The target is a DUF1569 domain-containing protein from Cyclobacteriaceae.

Target sequence: MLQKAFADGLIERAERLEAGLVPRWGTMTPAEMLRHCTVTNEQILTWEGTLRPATLWQRVVKWYSLYLLPRFPRHVKGPKRYDMKGQVADGQFETEKSRLISQLRKFPHLRKPLYSPHPFFGPLTTREWGWVVYRHLDHHFRQFGV

Starting minibinder sequence: GVTKEELVAEMRDLMDRVNELQEQGYIAGLESDPAAVRNLGTKVAALVFGDDEALAKYSDEEVAKIKAELKAFVEKIAATEPQ

All structures and binding changes here are computed predictions, not laboratory measurements.

Problem: Would the binder substitution V8→H be a gain or a loss for binding to the target?

Solution: A large predicted loss. V8, in helix 1, only grazes target H75, yet with histidine the binder has no reliable docked position. So faint a contact does not explain the result. The starting design remains the incumbent, the best so far.

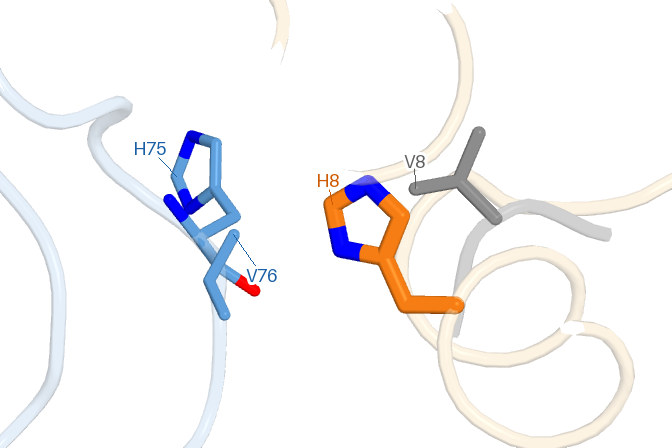
V8→H beside target H75 and V76, with the old side chain gray, the new one orange and target residues blue. Throughout, dashed lines are the polar contacts of just the one model drawn; the text goes by what most predictions agree on, which may be fewer bonds.

Problem: Compared with the incumbent, does the variant with N19→E and R38→L bind better?

Solution: No, predicted binding declines. In helix 1, N19 hydrogen-bonds to the backbone of target P119 and rests on target F120, while E19 only lies against the proline. Position 38, in helix 3, meets target V60 either way, and binder F49 loses target V76. A charge may suit the nonpolar P119 and F120 patch poorly, but neither substitution is tested alone.

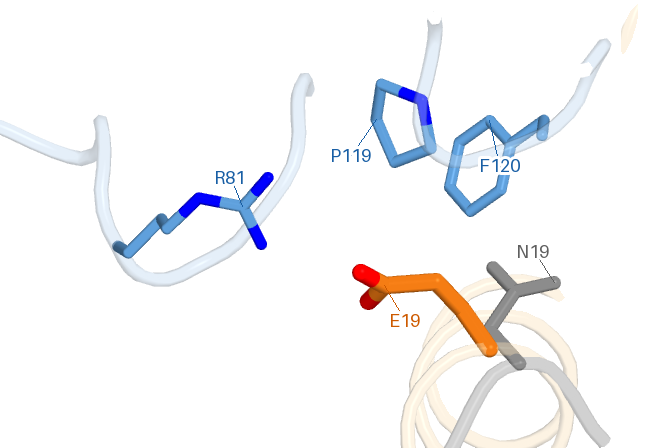
N19→E with target R81, P119 and F120.

Problem: Is E31→P an upgrade?

Solution: No, a steep predicted downgrade. E31, in helix 2, just brushes target T55 and L56, and the proline variant cannot be placed with confidence. Proline lacks a backbone NH and may distort the helix that holds binder L30 against target T55.

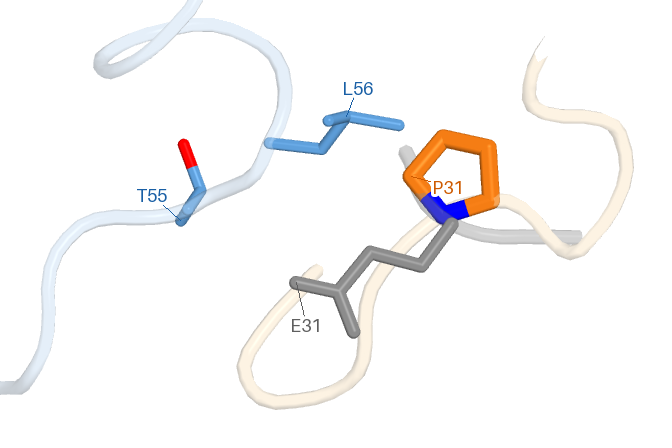
E31→P near target T55 and L56, overlaid on the incumbent's pose.

Problem: Would I27→H with P34→L be a gain or a loss?

Solution: A heavy loss, as modelled. I27 in helix 2 skims target T55, and P34 in helix 3 skims target L56. Replacing both leaves no trustworthy binding pose. They may help shape the binder itself, though their slight contacts cannot tell us which matters.

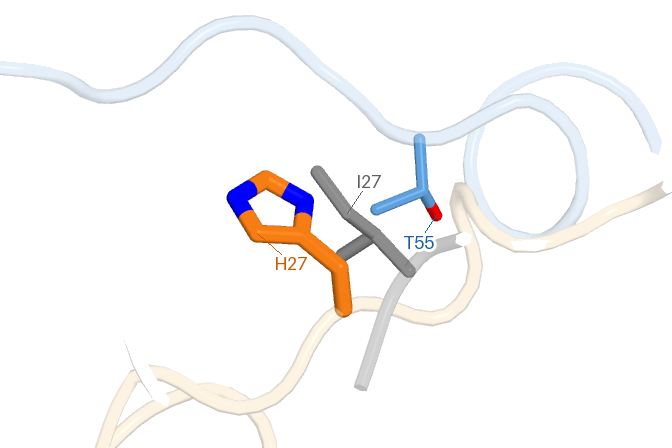
I27→H beside target T55.

Problem: Does the D51→L variant improve on the incumbent's binding?

Solution: No, predicted binding is on a par. D51, in a binder loop, grazes target P73. Leucine also reaches target L69, P70 and R71, but only lightly, while binder R12 loses target K77. Glancing nonpolar contact seems to add little, and the incumbent stays.

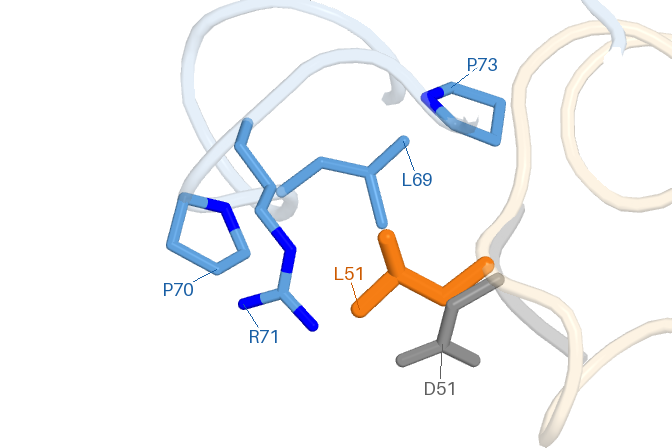
D51→L with target L69, P70, R71 and P73.

Problem: Is R12→N an upgrade?

Solution: Yes, a predicted upgrade. In helix 1, R12 lies against target K77, pairing like charges. Neutral asparagine keeps the contact and hydrogen-bonds to that lysine's backbone. Binder D13 gains a salt bridge to the same lysine, binder L47 a backbone hydrogen bond to target H75, and binder R38 contact with target L56, although binder A45 loses target V61. Less repulsion and better polar pairing probably explain the gain. This variant becomes the incumbent.

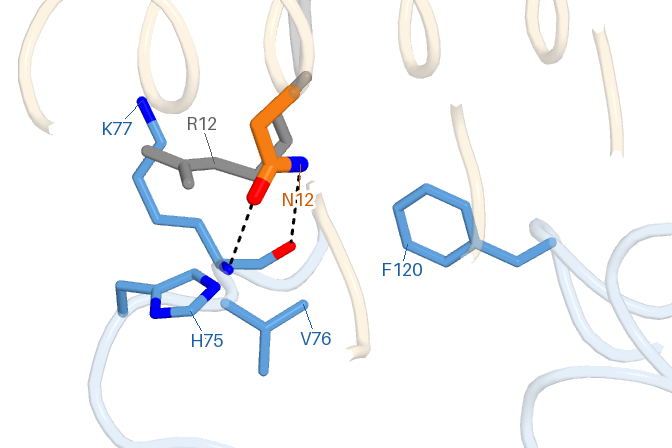
R12→N with target H75, V76, K77 and F120.

Problem: Would N19→A with G41→A be a gain or a loss?

Solution: A predicted gain. In the incumbent, N19 rests on target P119 and F120 without its earlier hydrogen bond, and alanine keeps both contacts. In helix 3, G41 hardly reaches target W57, V60 and V61, whereas A41 sits against the tryptophan and V60. Binder D13 adds a salt bridge to target K80, and binder F49 loses target V61. Alanine favors helices and suits both nonpolar patches, but the credit cannot be divided. Both substitutions join N12 in the new incumbent.

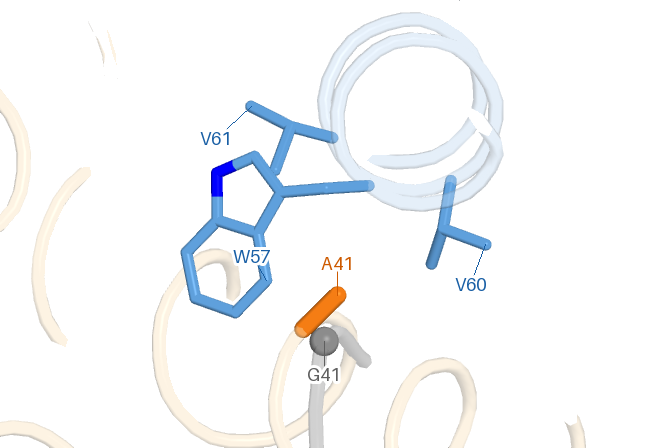
G41→A with target W57, V60 and V61.

Problem: Set against the incumbent, is binding better with E23→S and A45→G?

Solution: No, predicted binding falls sharply. In helix 1, serine gives up E23's salt bridge to target R81 and only brushes target R52. In helix 3, glycine nearly loses A45's contact with target Y64. Binder T42 also loses that tyrosine, R38 loses target V60 and D13 loses target K80, though F49 regains target V61. Glycine may loosen the helix, but the two effects are not separated here.

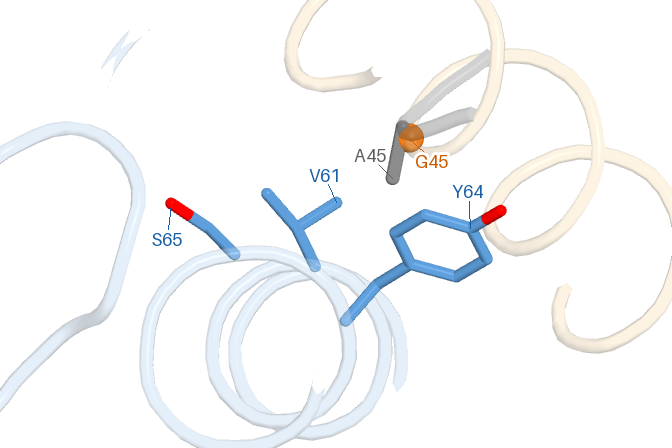
A45→G with target V61, Y64 and S65.

Problem: Is L40→F with A41→R an upgrade?

Solution: No, a major downgrade in the prediction, with no dependable pose. These helix 3 neighbors both lie on target W57, and A41 also meets target V60. Larger side chains, one of them charged, plausibly crowd this nonpolar surface. Either could be responsible.

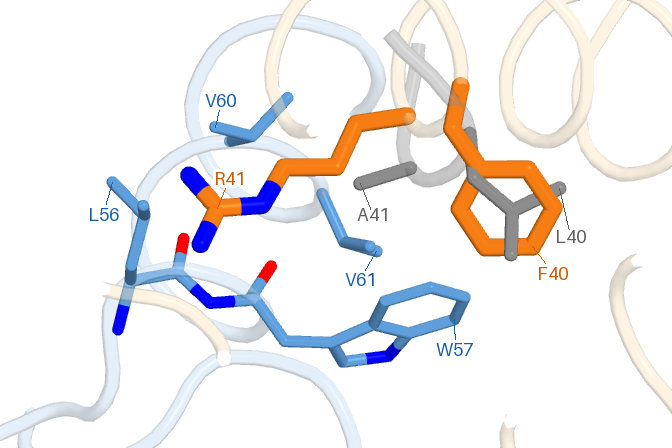
A41→R and L40→F with target L56, W57, V60 and V61, overlaid on the incumbent's pose.

Problem: Would V37→T with L70→V be a gain or a loss?

Solution: Neither one, by prediction. Threonine, shaped much like valine, keeps the helix 3 contacts with target L56 and W57. In helix 5, the shorter V70 no longer holds that tryptophan. Binder D16 gains a hydrogen bond to target K80's backbone and A45 regains target V61, while F49 loses target F120. These shifts may offset one another, and the incumbent stays.

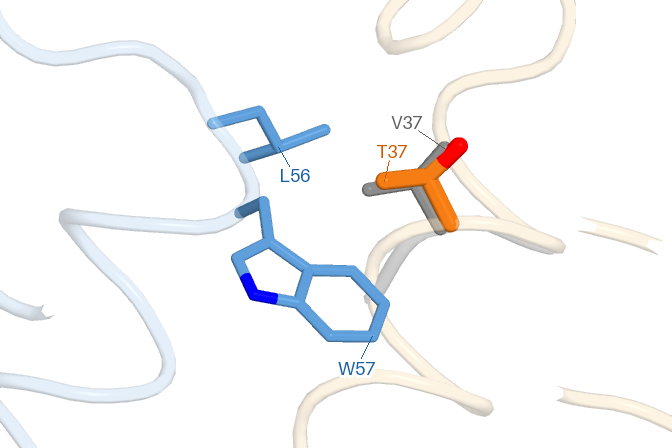
V37→T with target L56 and W57.

Problem: Does the E23→Q variant bind better than the incumbent?

Solution: No, expected binding is about level. Glutamine drops the salt bridge to target R81 and just grazes target R52, while binder E5 forms one with target R74. The original bridge seems dispensable or replaceable, which points to A45→G as the likelier cause of the earlier paired loss. E23 is kept.

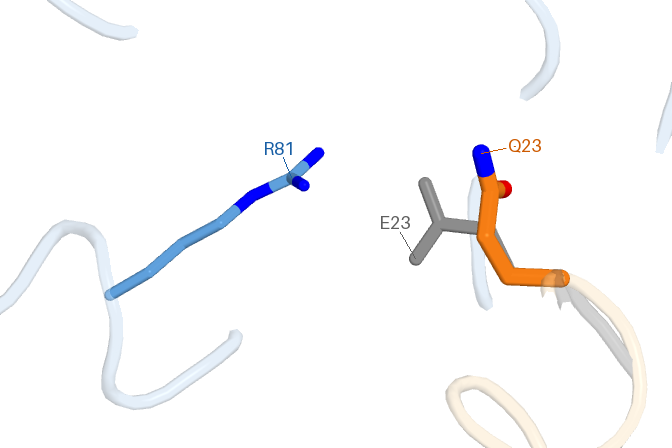
E23→Q beside target R81.

Problem: Is A45→F an upgrade?

Solution: No, a severe predicted downgrade. Phenylalanine keeps alanine's contact with target Y64 and adds target S65 and L69. However, binder D13 loses its bridge to target K77, M15 loses target F120, and R38 loses target V60. The ring may wedge the binder away from the surface, so that local gains cost contacts elsewhere.

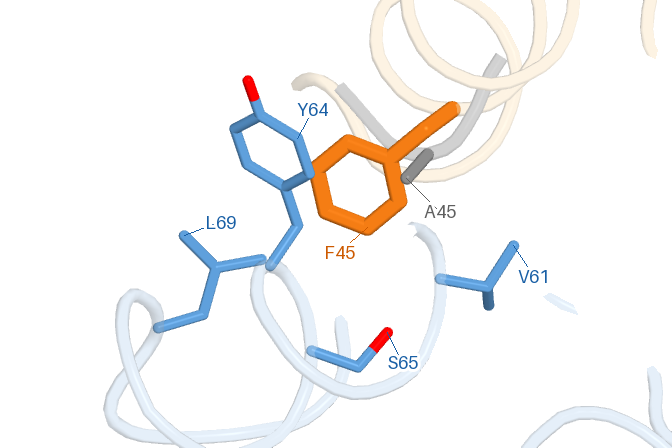
A45→F with target V61, Y64, S65 and L69.

Problem: Would D13→R be a gain or a loss?

Solution: A predicted loss. D13, in helix 1, forms salt bridges with target K77 and K80. Arginine makes no lasting target contact, though binder F49 recovers target V61. Reversing the charge probably turns attraction to these lysines into repulsion.

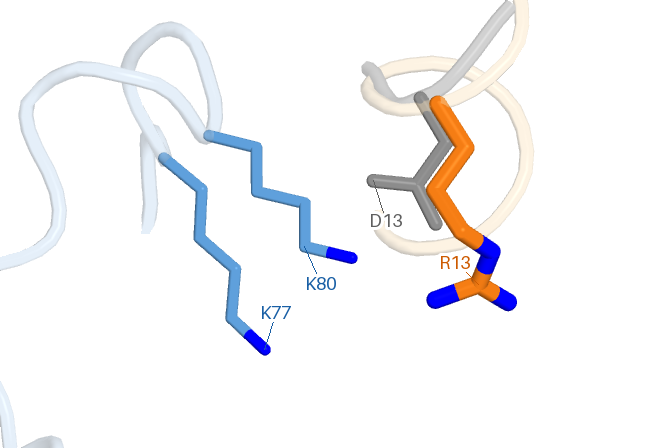
D13→R with target K77 and K80.

Problem: Relative to the incumbent, do D13→E and F49→D improve binding?

Solution: No, computed binding drops steeply, and the binder's placement becomes uncertain. Glutamate preserves the charge that faces target K77 and K80. Aspartate, however, replaces a helix 3 ring nestled among target S65, F72, V76, F120 and F121. Putting a charge in that largely nonpolar pocket is the likelier cause, although neither substitution is isolated.

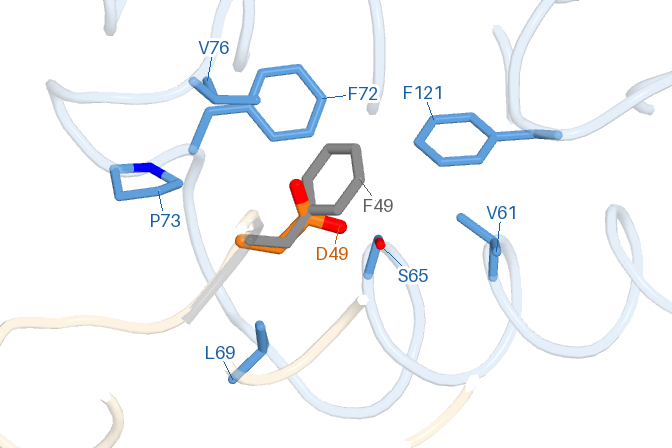
F49→D with target V61, S65, L69, F72, P73, V76 and F121, overlaid on the incumbent's pose.

Problem: Is A41→L an upgrade?

Solution: No, a large modelled downgrade. Alanine fits against target W57 and V60, but leucine leaves no convincing pose. Since leucine is also nonpolar, size is the probable obstacle, which would fit the arginine variant too.

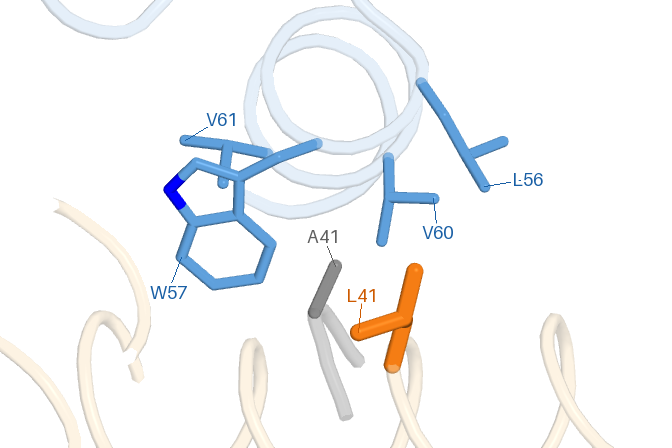
A41→L with target L56, W57, V60 and V61.

Problem: Would A45→Y be a gain or a loss?

Solution: A large predicted loss. Tyrosine keeps contact with target Y64, hydrogen-bonds to its backbone and reaches target S65 and L69. Meanwhile binder R38 loses target V60, A46 loses target Y64, and F49 loses target F72. As with phenylalanine, bulk seems to disturb the surrounding fit by more than the new contacts repay.

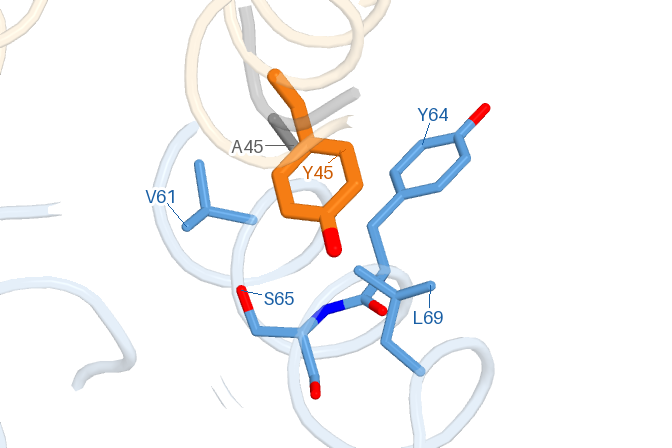
A45→Y with target V61, Y64, S65 and L69.

The best design overall carries R12→N, N19→A and G41→A. It is predicted to bind far better than the starting design, and its interface is modelled with confidence.

Final sequence: GVTKEELVAEMNDLMDRVAELQEQGYIAGLESDPAAVRNLATKVAALVFGDDEALAKYSDEEVAKIKAELKAFVEKIAATEPQ

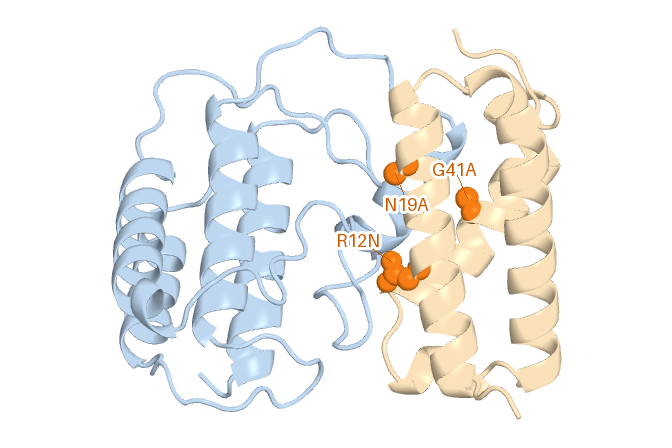
The final complex, with the target pale blue, the binder pale orange and side chains that differ from the start as orange spheres.

The predictions favor a close, mostly nonpolar fit along the target's helical stretch. Binder V18, V37, L40, A41, V44, L70 and F73 gather around target W57, while T42, A45 and A46 meet target Y64. Alanine is preferred at binder positions 41 and 45: larger residues fare badly at both, and glycine appears only in variants predicted to be weaker. Binder F49 supplies a large aromatic side chain to the pocket around target F72, V76, F120 and F121, with M15 and a small, uncharged A19 also covering that F120.

Facing target K77 and K80, the predictions favor neutral, hydrogen-bonding asparagine at binder position 12 and an acid at 13, rather than arginine at either. Binder Q22 hydrogen-bonds to target T55, and residues 47 to 50 make backbone hydrogen bonds with target H75, though these bonds are not tested directly. Binder positions 23 and 51, and 37 and 70 as a pair, tolerate some change without predicted benefit.

The predictions argue against bulk at binder positions 41 and 45, proline at 31, histidine at 8 and, less certainly, charge at 19 or 49. Binder I27 and P34 are also best left alone, since even residues with little target contact can be costly to replace.